A minibinder for a DUF1798 family protein

The surface covered by this binder was a mostly helical patch on a DUF1798 family protein from Bacillales. It offered tyrosines, a leucine and a methionine, with charged side chains and a short loop beside them, and a second helical stretch nearby. The binder was a helical miniprotein of 93 residues. Every structure and every effect on binding that we will consider was computed, not measured.

The target sequence was: MLQSTIMRQQLIILLTHVEKIRYYYLMDNRFLNREIEAYNTSIKNFTDNLSLSLQNSTNNFNSKSSMESDHFFYKLLNDLSLKPLHEFHQGTILVDLQQRQDQLHQTLVYLLNEYK

The starting binder was: SAEELAKAMEEVVEEVAEEEAEEEEKGPETIEELKEKFKEAVNNAGSSREGRLNILKVVRRLYNKMEREGASDEKLEEFIQIMMDPKKIIDLV

In the starting model, binder helix 1 reached target residues Arg22, Tyr25, Leu26, Leu94, Val95 and Gln98. Helix 3 covered target Tyr23, Leu26, Met27 and Asp28, and helix 4 spanned the target surface from Lys20 to Arg34. Each step was made on the best design so far, which we will call the reference, and compared with it.

Step 1. We began in binder helix 3 with Y63I, and predicted affinity decreased. Binder Tyr63 had rested against target Met27 and Asp28 and formed a hydrogen bond to the aspartate. Isoleucine has neither the ring nor the hydroxyl, which may explain the loss, although the variant could not be placed reliably on the target. Tyrosine stayed.

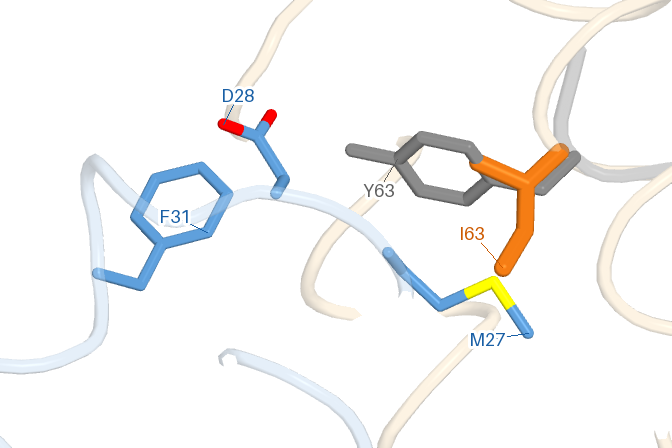
Y63I is shown beside target Met27, Asp28 and Phe31, with the old side chain gray, the new one orange and the target residues blue. The close-ups each come from a single predicted structure, whose polar contacts are dashed; the discussion ignores those that don't recur across predictions.

Step 2. The replacement I80L, in helix 4, left predicted affinity about the same. Binder Ile80 had nestled among target Tyr23, Tyr24, Met27 and Phe31, and leucine kept all of these except Tyr23. Binder Glu77 also lost its packing against target Tyr24, as did binder Gln81 against target Lys20. A differently branched hydrophobic side chain seemed acceptable, but the reference did not change.

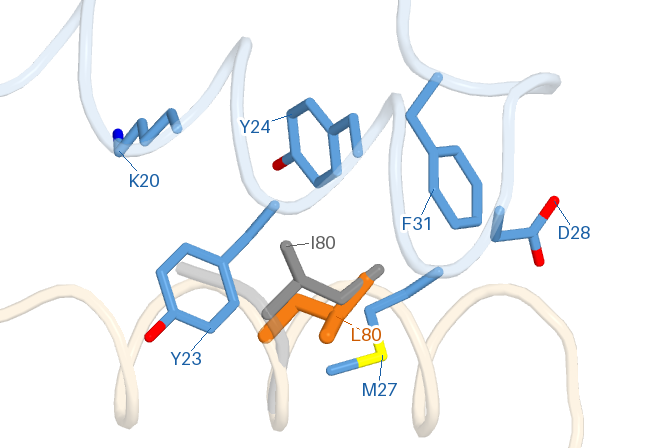
I80L is shown among target Tyr23, Tyr24, Met27 and Phe31.

Step 3. L5R, in helix 1, was disfavored by the calculation. Binder Leu5 had only grazed target Gln98, and the arginine variant gave no dependable model of the complex. So slight a contact did not explain the result, and the replacement was dropped.

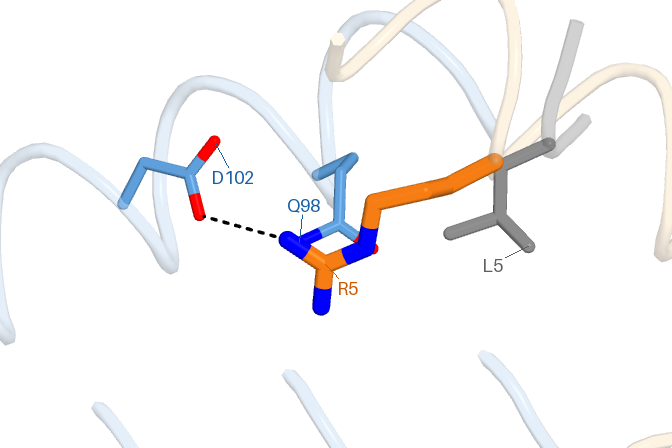
L5R is shown with target Gln98 and Asp102.

Step 4. With V13Y, farther along helix 1, predicted affinity decreased. Binder Val13 had made a hydrophobic contact with target Leu26. The much larger tyrosine may have crowded that spot, though its position remained uncertain. The reference kept valine.

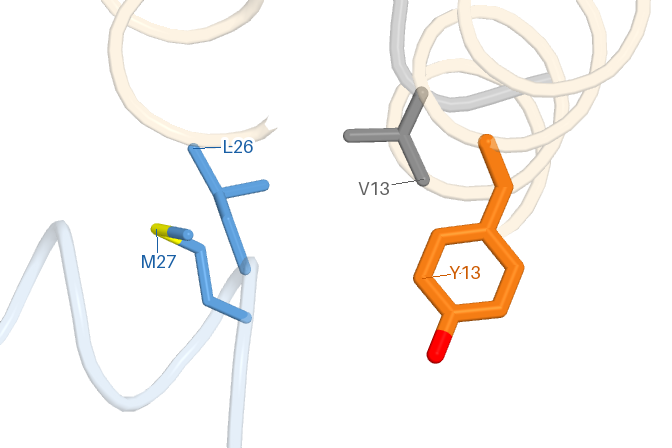
V13Y is shown next to target Leu26 and Met27.

Step 5. Next came A6L, also in helix 1, which the calculation disfavored. The methyl group of binder Ala6 had sat against target Leu94 and Val95. No trustworthy arrangement emerged for the variant, but a reasonable inference is that the helices approached too closely here to admit leucine. Alanine was retained.

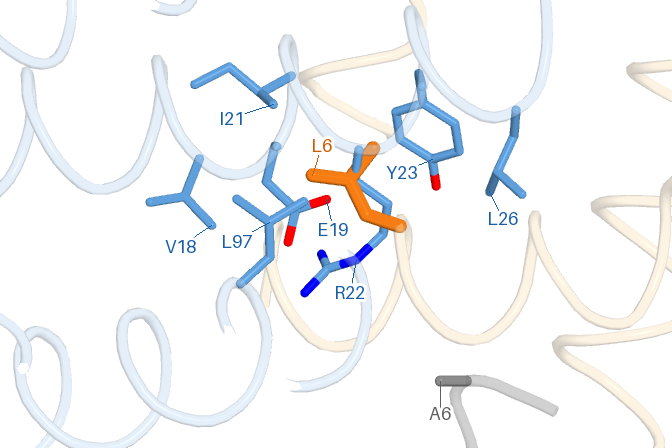
A6L is shown with target residues including Glu19, Arg22, Tyr23 and Leu26.

Step 6. Q81D, in helix 4, increased predicted affinity. Binder Gln81 had leaned on target Lys20 and hydrogen-bonded to target Tyr24. Aspartate preserved both interactions and added a salt bridge to the lysine. That pairing of opposite charges probably outweighed the contact lost between binder Ile80 and target Phe31. This variant became the reference.

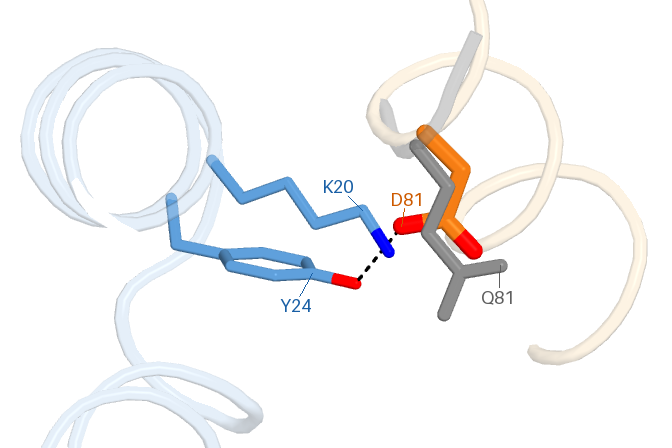
Q81D is shown with target Lys20 and Tyr24.

Step 7. L76A, in the same helix, brought a large decrease in predicted affinity. Binder Leu76 had merely brushed target Arg30, and the alanine variant had no well-defined placement, so the contacts did not account for an effect of this size. Perhaps the bulk of leucine supported the binder's own fold. It stayed in place.

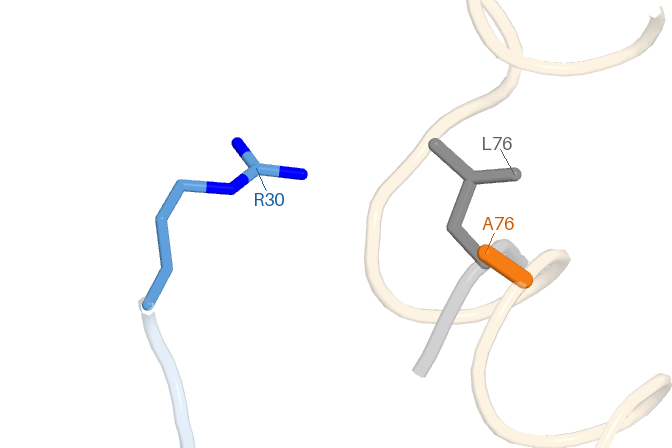
L76A is shown near target Arg30.

Step 8. At binder position 80, I80V decreased predicted affinity. In the reference, Ile80 lay against target Tyr23, Tyr24 and Met27, whereas the contacts of valine could not be assigned with confidence. Valine is one carbon smaller and may have given up packing without offering any polar interaction in return. It was not carried forward.

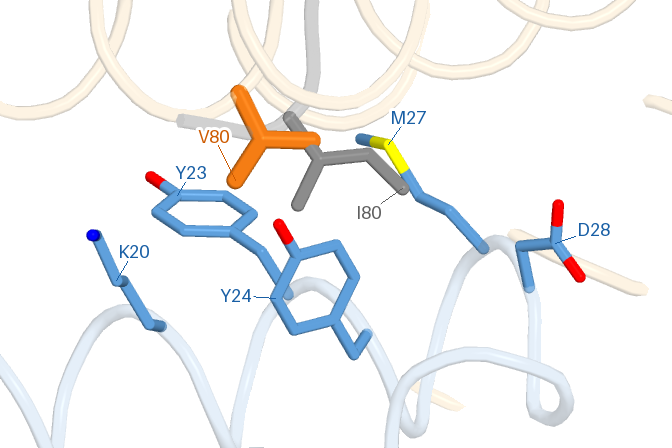
I80V is shown with target Tyr23, Tyr24 and Met27.

Step 9. A2E, E50K and I80L were made together, and the calculation strongly disfavored them. Binder Ala2 in helix 1 had touched target Gln98, binder Glu50 in helix 3 had no consistent target partner, and binder Ile80 had met target Tyr23, Tyr24 and Met27. The new complex was too uncertain to interpret. Since I80L alone had been neutral on an earlier reference, suspicion fell on the charge changes, but neither was isolated. All three were set aside.

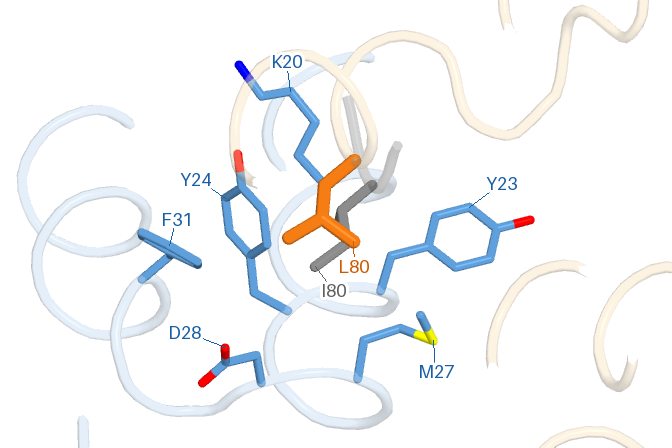
I80L, one of the replacements in this step, is shown with target Tyr23, Tyr24, Met27 and Phe31.

Step 10. E77I, in helix 4, made no appreciable difference to predicted affinity. Binder Glu77 had lain against target Phe31 and formed a salt bridge with target Arg34. Isoleucine kept the contact with the ring and lost the bridge, while binder Asp73 also came to touch that ring. Nonpolar packing may have compensated for the missing charge pair. The reference kept glutamate.

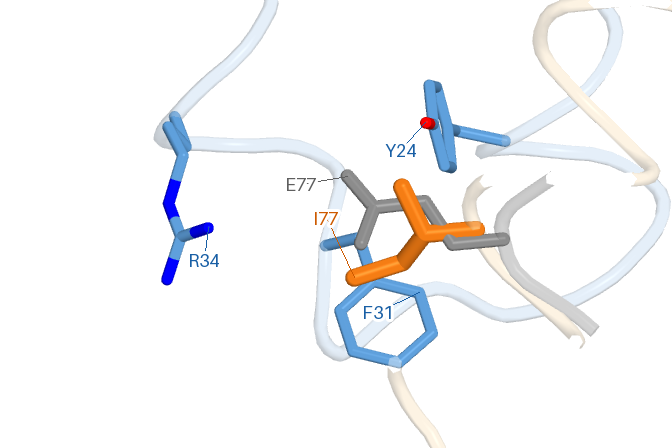
E77I is shown with target Tyr24, Phe31 and Arg34.

Step 11. R60K, in helix 3, was favored by the calculation. Binder Arg60 had hydrogen-bonded to the backbone of target Leu26 and Met27 while lying along Met27. Lysine retained the packing and the bond to Met27. Both side chains can donate hydrogen bonds to backbone carbonyls, and no new contact explained the preference. Lys60 joined Asp81 in the reference.

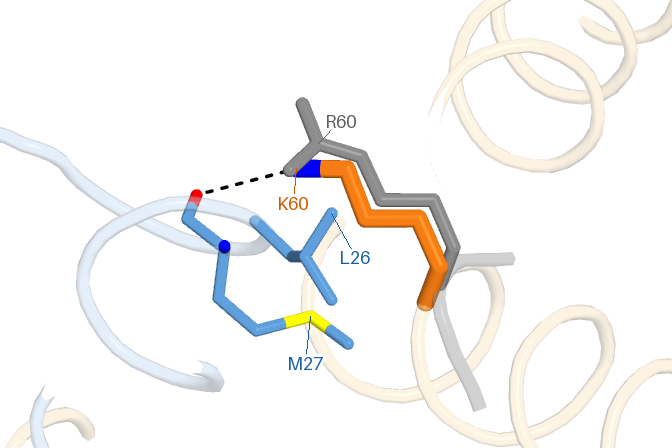
R60K is shown beside target Leu26 and Met27.

Step 12. Near the start of helix 1, E3V left predicted affinity essentially unchanged. Binder Glu3 had touched target Val95, and valine did likewise. The contact apparently needed only some nonpolar surface, which the stem of glutamate also supplies. The replacement was not kept.

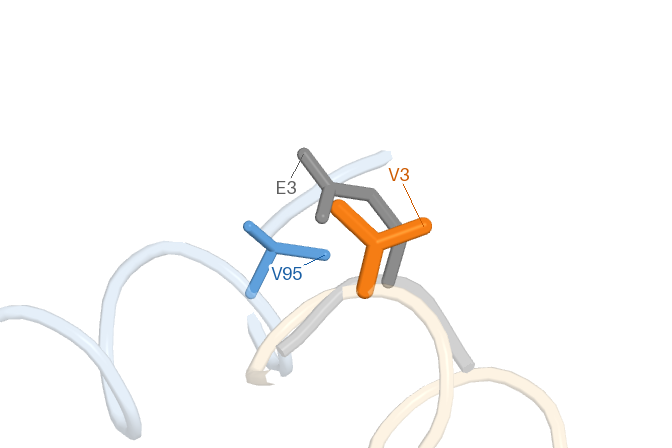
E3V is shown next to target Val95.

Step 13. D73T, in helix 4, was neither favored nor disfavored. Binder Asp73 had formed a salt bridge with target Arg30, whereas threonine settled against target Phe31. This looked like an even trade of a charge pair for contact with an aromatic ring, and aspartate remained.

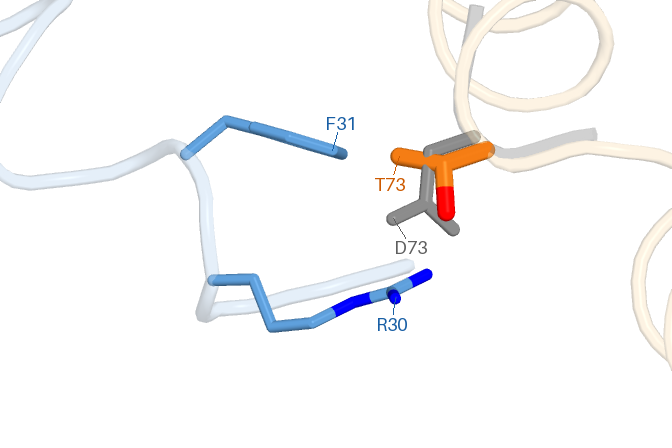
D73T is shown with target Arg30 and Phe31.

Step 14. With L76M, predicted affinity held about level. Methionine, like binder Leu76 before it, made only glancing contact with target Arg30. Set beside the result for alanine, this suggested that the position needed hydrophobic bulk more than an exact shape. The reference kept leucine.

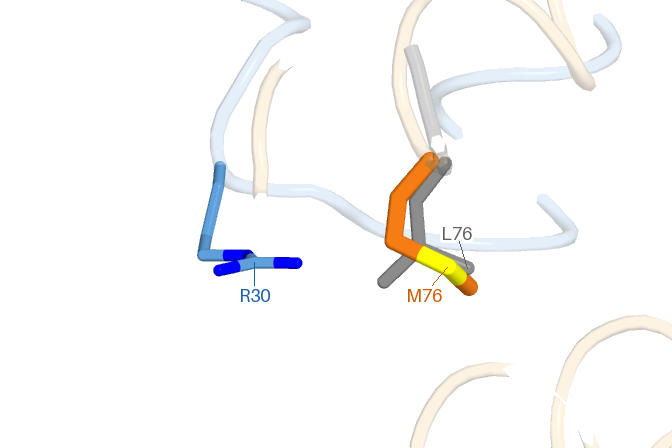
L76M is shown near target Arg30.

Step 15. The combination of K60S, E77V and D81E decreased predicted affinity sharply. In the reference, binder Lys60 bonded to the backbone of target Met27, binder Glu77 engaged target Phe31 and Arg34, and binder Asp81 engaged target Lys20 and Tyr24. The variant yielded no reliable binding geometry. Shortening the first side chain, removing the charge of the second and lengthening the third could have disturbed several polar contacts at once, but their effects could not be separated. None was kept.

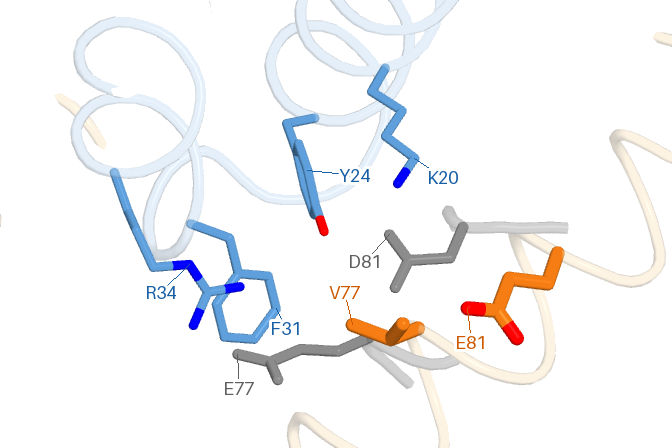
E77V and D81E are shown with target Lys20, Tyr24, Phe31 and Arg34.

Step 16. A2N, at the tip of helix 1, had little effect on predicted affinity. Binder Ala2 had rested on target Gln98, and asparagine did the same without its amide adding a hydrogen bond to the target. Alanine stayed.

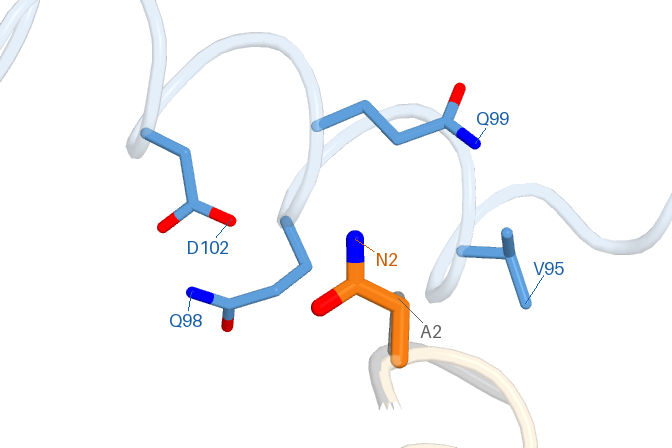
A2N is shown with target Val95, Gln98, Gln99 and Asp102.

Step 17. L5F in helix 1 came with I80T and M83I in helix 4, and predicted affinity increased. Binder Phe5 had no lasting target contact, where leucine had skimmed target Gln98. Binder Thr80 stayed against target Tyr23 and Tyr24 and added a hydrogen bond to Tyr23, but gave up the contacts with target Met27 and Phe31 that isoleucine made in this reference. Binder Met83 had covered target Tyr23 and Met27, whereas Ile83 scarcely reached the tyrosine. Elsewhere, binder Asp73 met target Phe31, binder Met84 met target Lys20, and binder Asp81 lost its hydrogen bond to target Tyr24. Threonine is about the size of valine but carries a hydroxyl, which may have helped, though no single replacement could be credited. All three entered the reference.

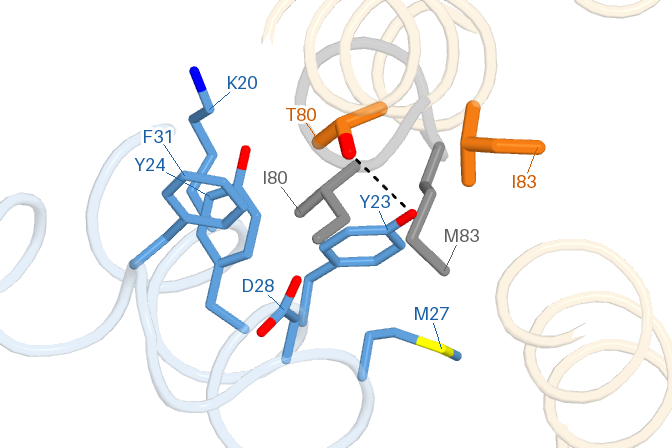
I80T and M83I are shown with target Lys20, Tyr23, Tyr24, Met27 and Phe31.

Step 18. V59G in helix 3 and I83M in helix 4 were together favored by the calculation. Binder Val59 had pressed on target Met27, which glycine hardly reached, while the restored binder Met83 again covered target Tyr23 and Met27. Binder Thr80 gained contact with target Met27 and moved its hydrogen bond from target Tyr23 to Asn29, and binder Asp81 recovered its bond to target Tyr24. Removing the valine side chain may have let helix 4 settle around the target methionine, or the longer side chain at position 83 may have supplied the gain. Both replacements were kept.

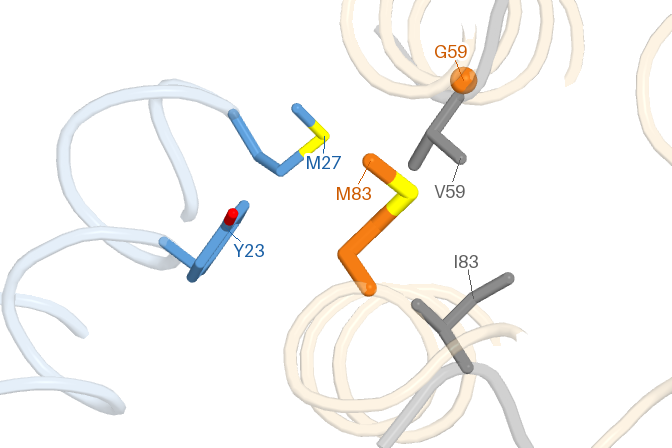
I83M and V59G are shown with target Tyr23 and Met27.

That variant was the best of the series, with a large increase in predicted affinity over the start and a confidently modelled interface. It differed from the starting binder by L5F, V59G, R60K, I80T and Q81D.

Its sequence was: SAEEFAKAMEEVVEEVAEEEAEEEEKGPETIEELKEKFKEAVNNAGSSREGRLNILKVGKRLYNKMEREGASDEKLEEFTDIMMDPKKIIDLV

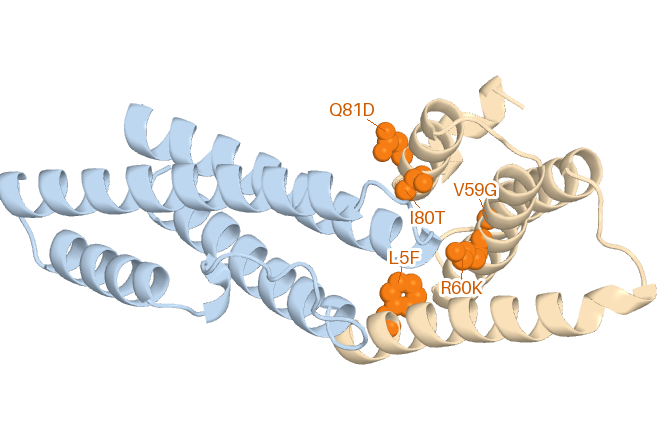
The whole final complex is shown with the target pale blue, the binder pale orange and the side chains that differ from the start as orange spheres.

So what did this target want from a binder? The predictions favored nonpolar cover over target Tyr23, Leu26 and Met27, supplied by binder Met9, Val13, Leu56 and Met83, with binder Met84 extending it toward target Glu19 and Lys20. On binder helix 1 they favored compact side chains at positions 6 and 13, and on helix 3 a tyrosine at position 63, which in the final model lay against target Met27 and hydrogen-bonded to target Asn29.

Around that center, they favored lysine at binder position 60, bonding to the target backbone, and aspartate at position 81, bonding to target Tyr24. The aspartate's earlier salt bridge to target Lys20 was not among the final contacts. Binder Thr80, which combined packing with a hydrogen bond, was favored only in combinations, as were Phe5 and Gly59. Binder positions 2, 3, 73 and 77 each tolerated the single replacement tried, and position 76 accepted either leucine or methionine. The predictions argued against bulky side chains at binder positions 6 and 13, arginine at 5, isoleucine at 63, alanine at 76 and valine at 80, and against disturbing the polar contacts at 60, 77 and 81 all at once.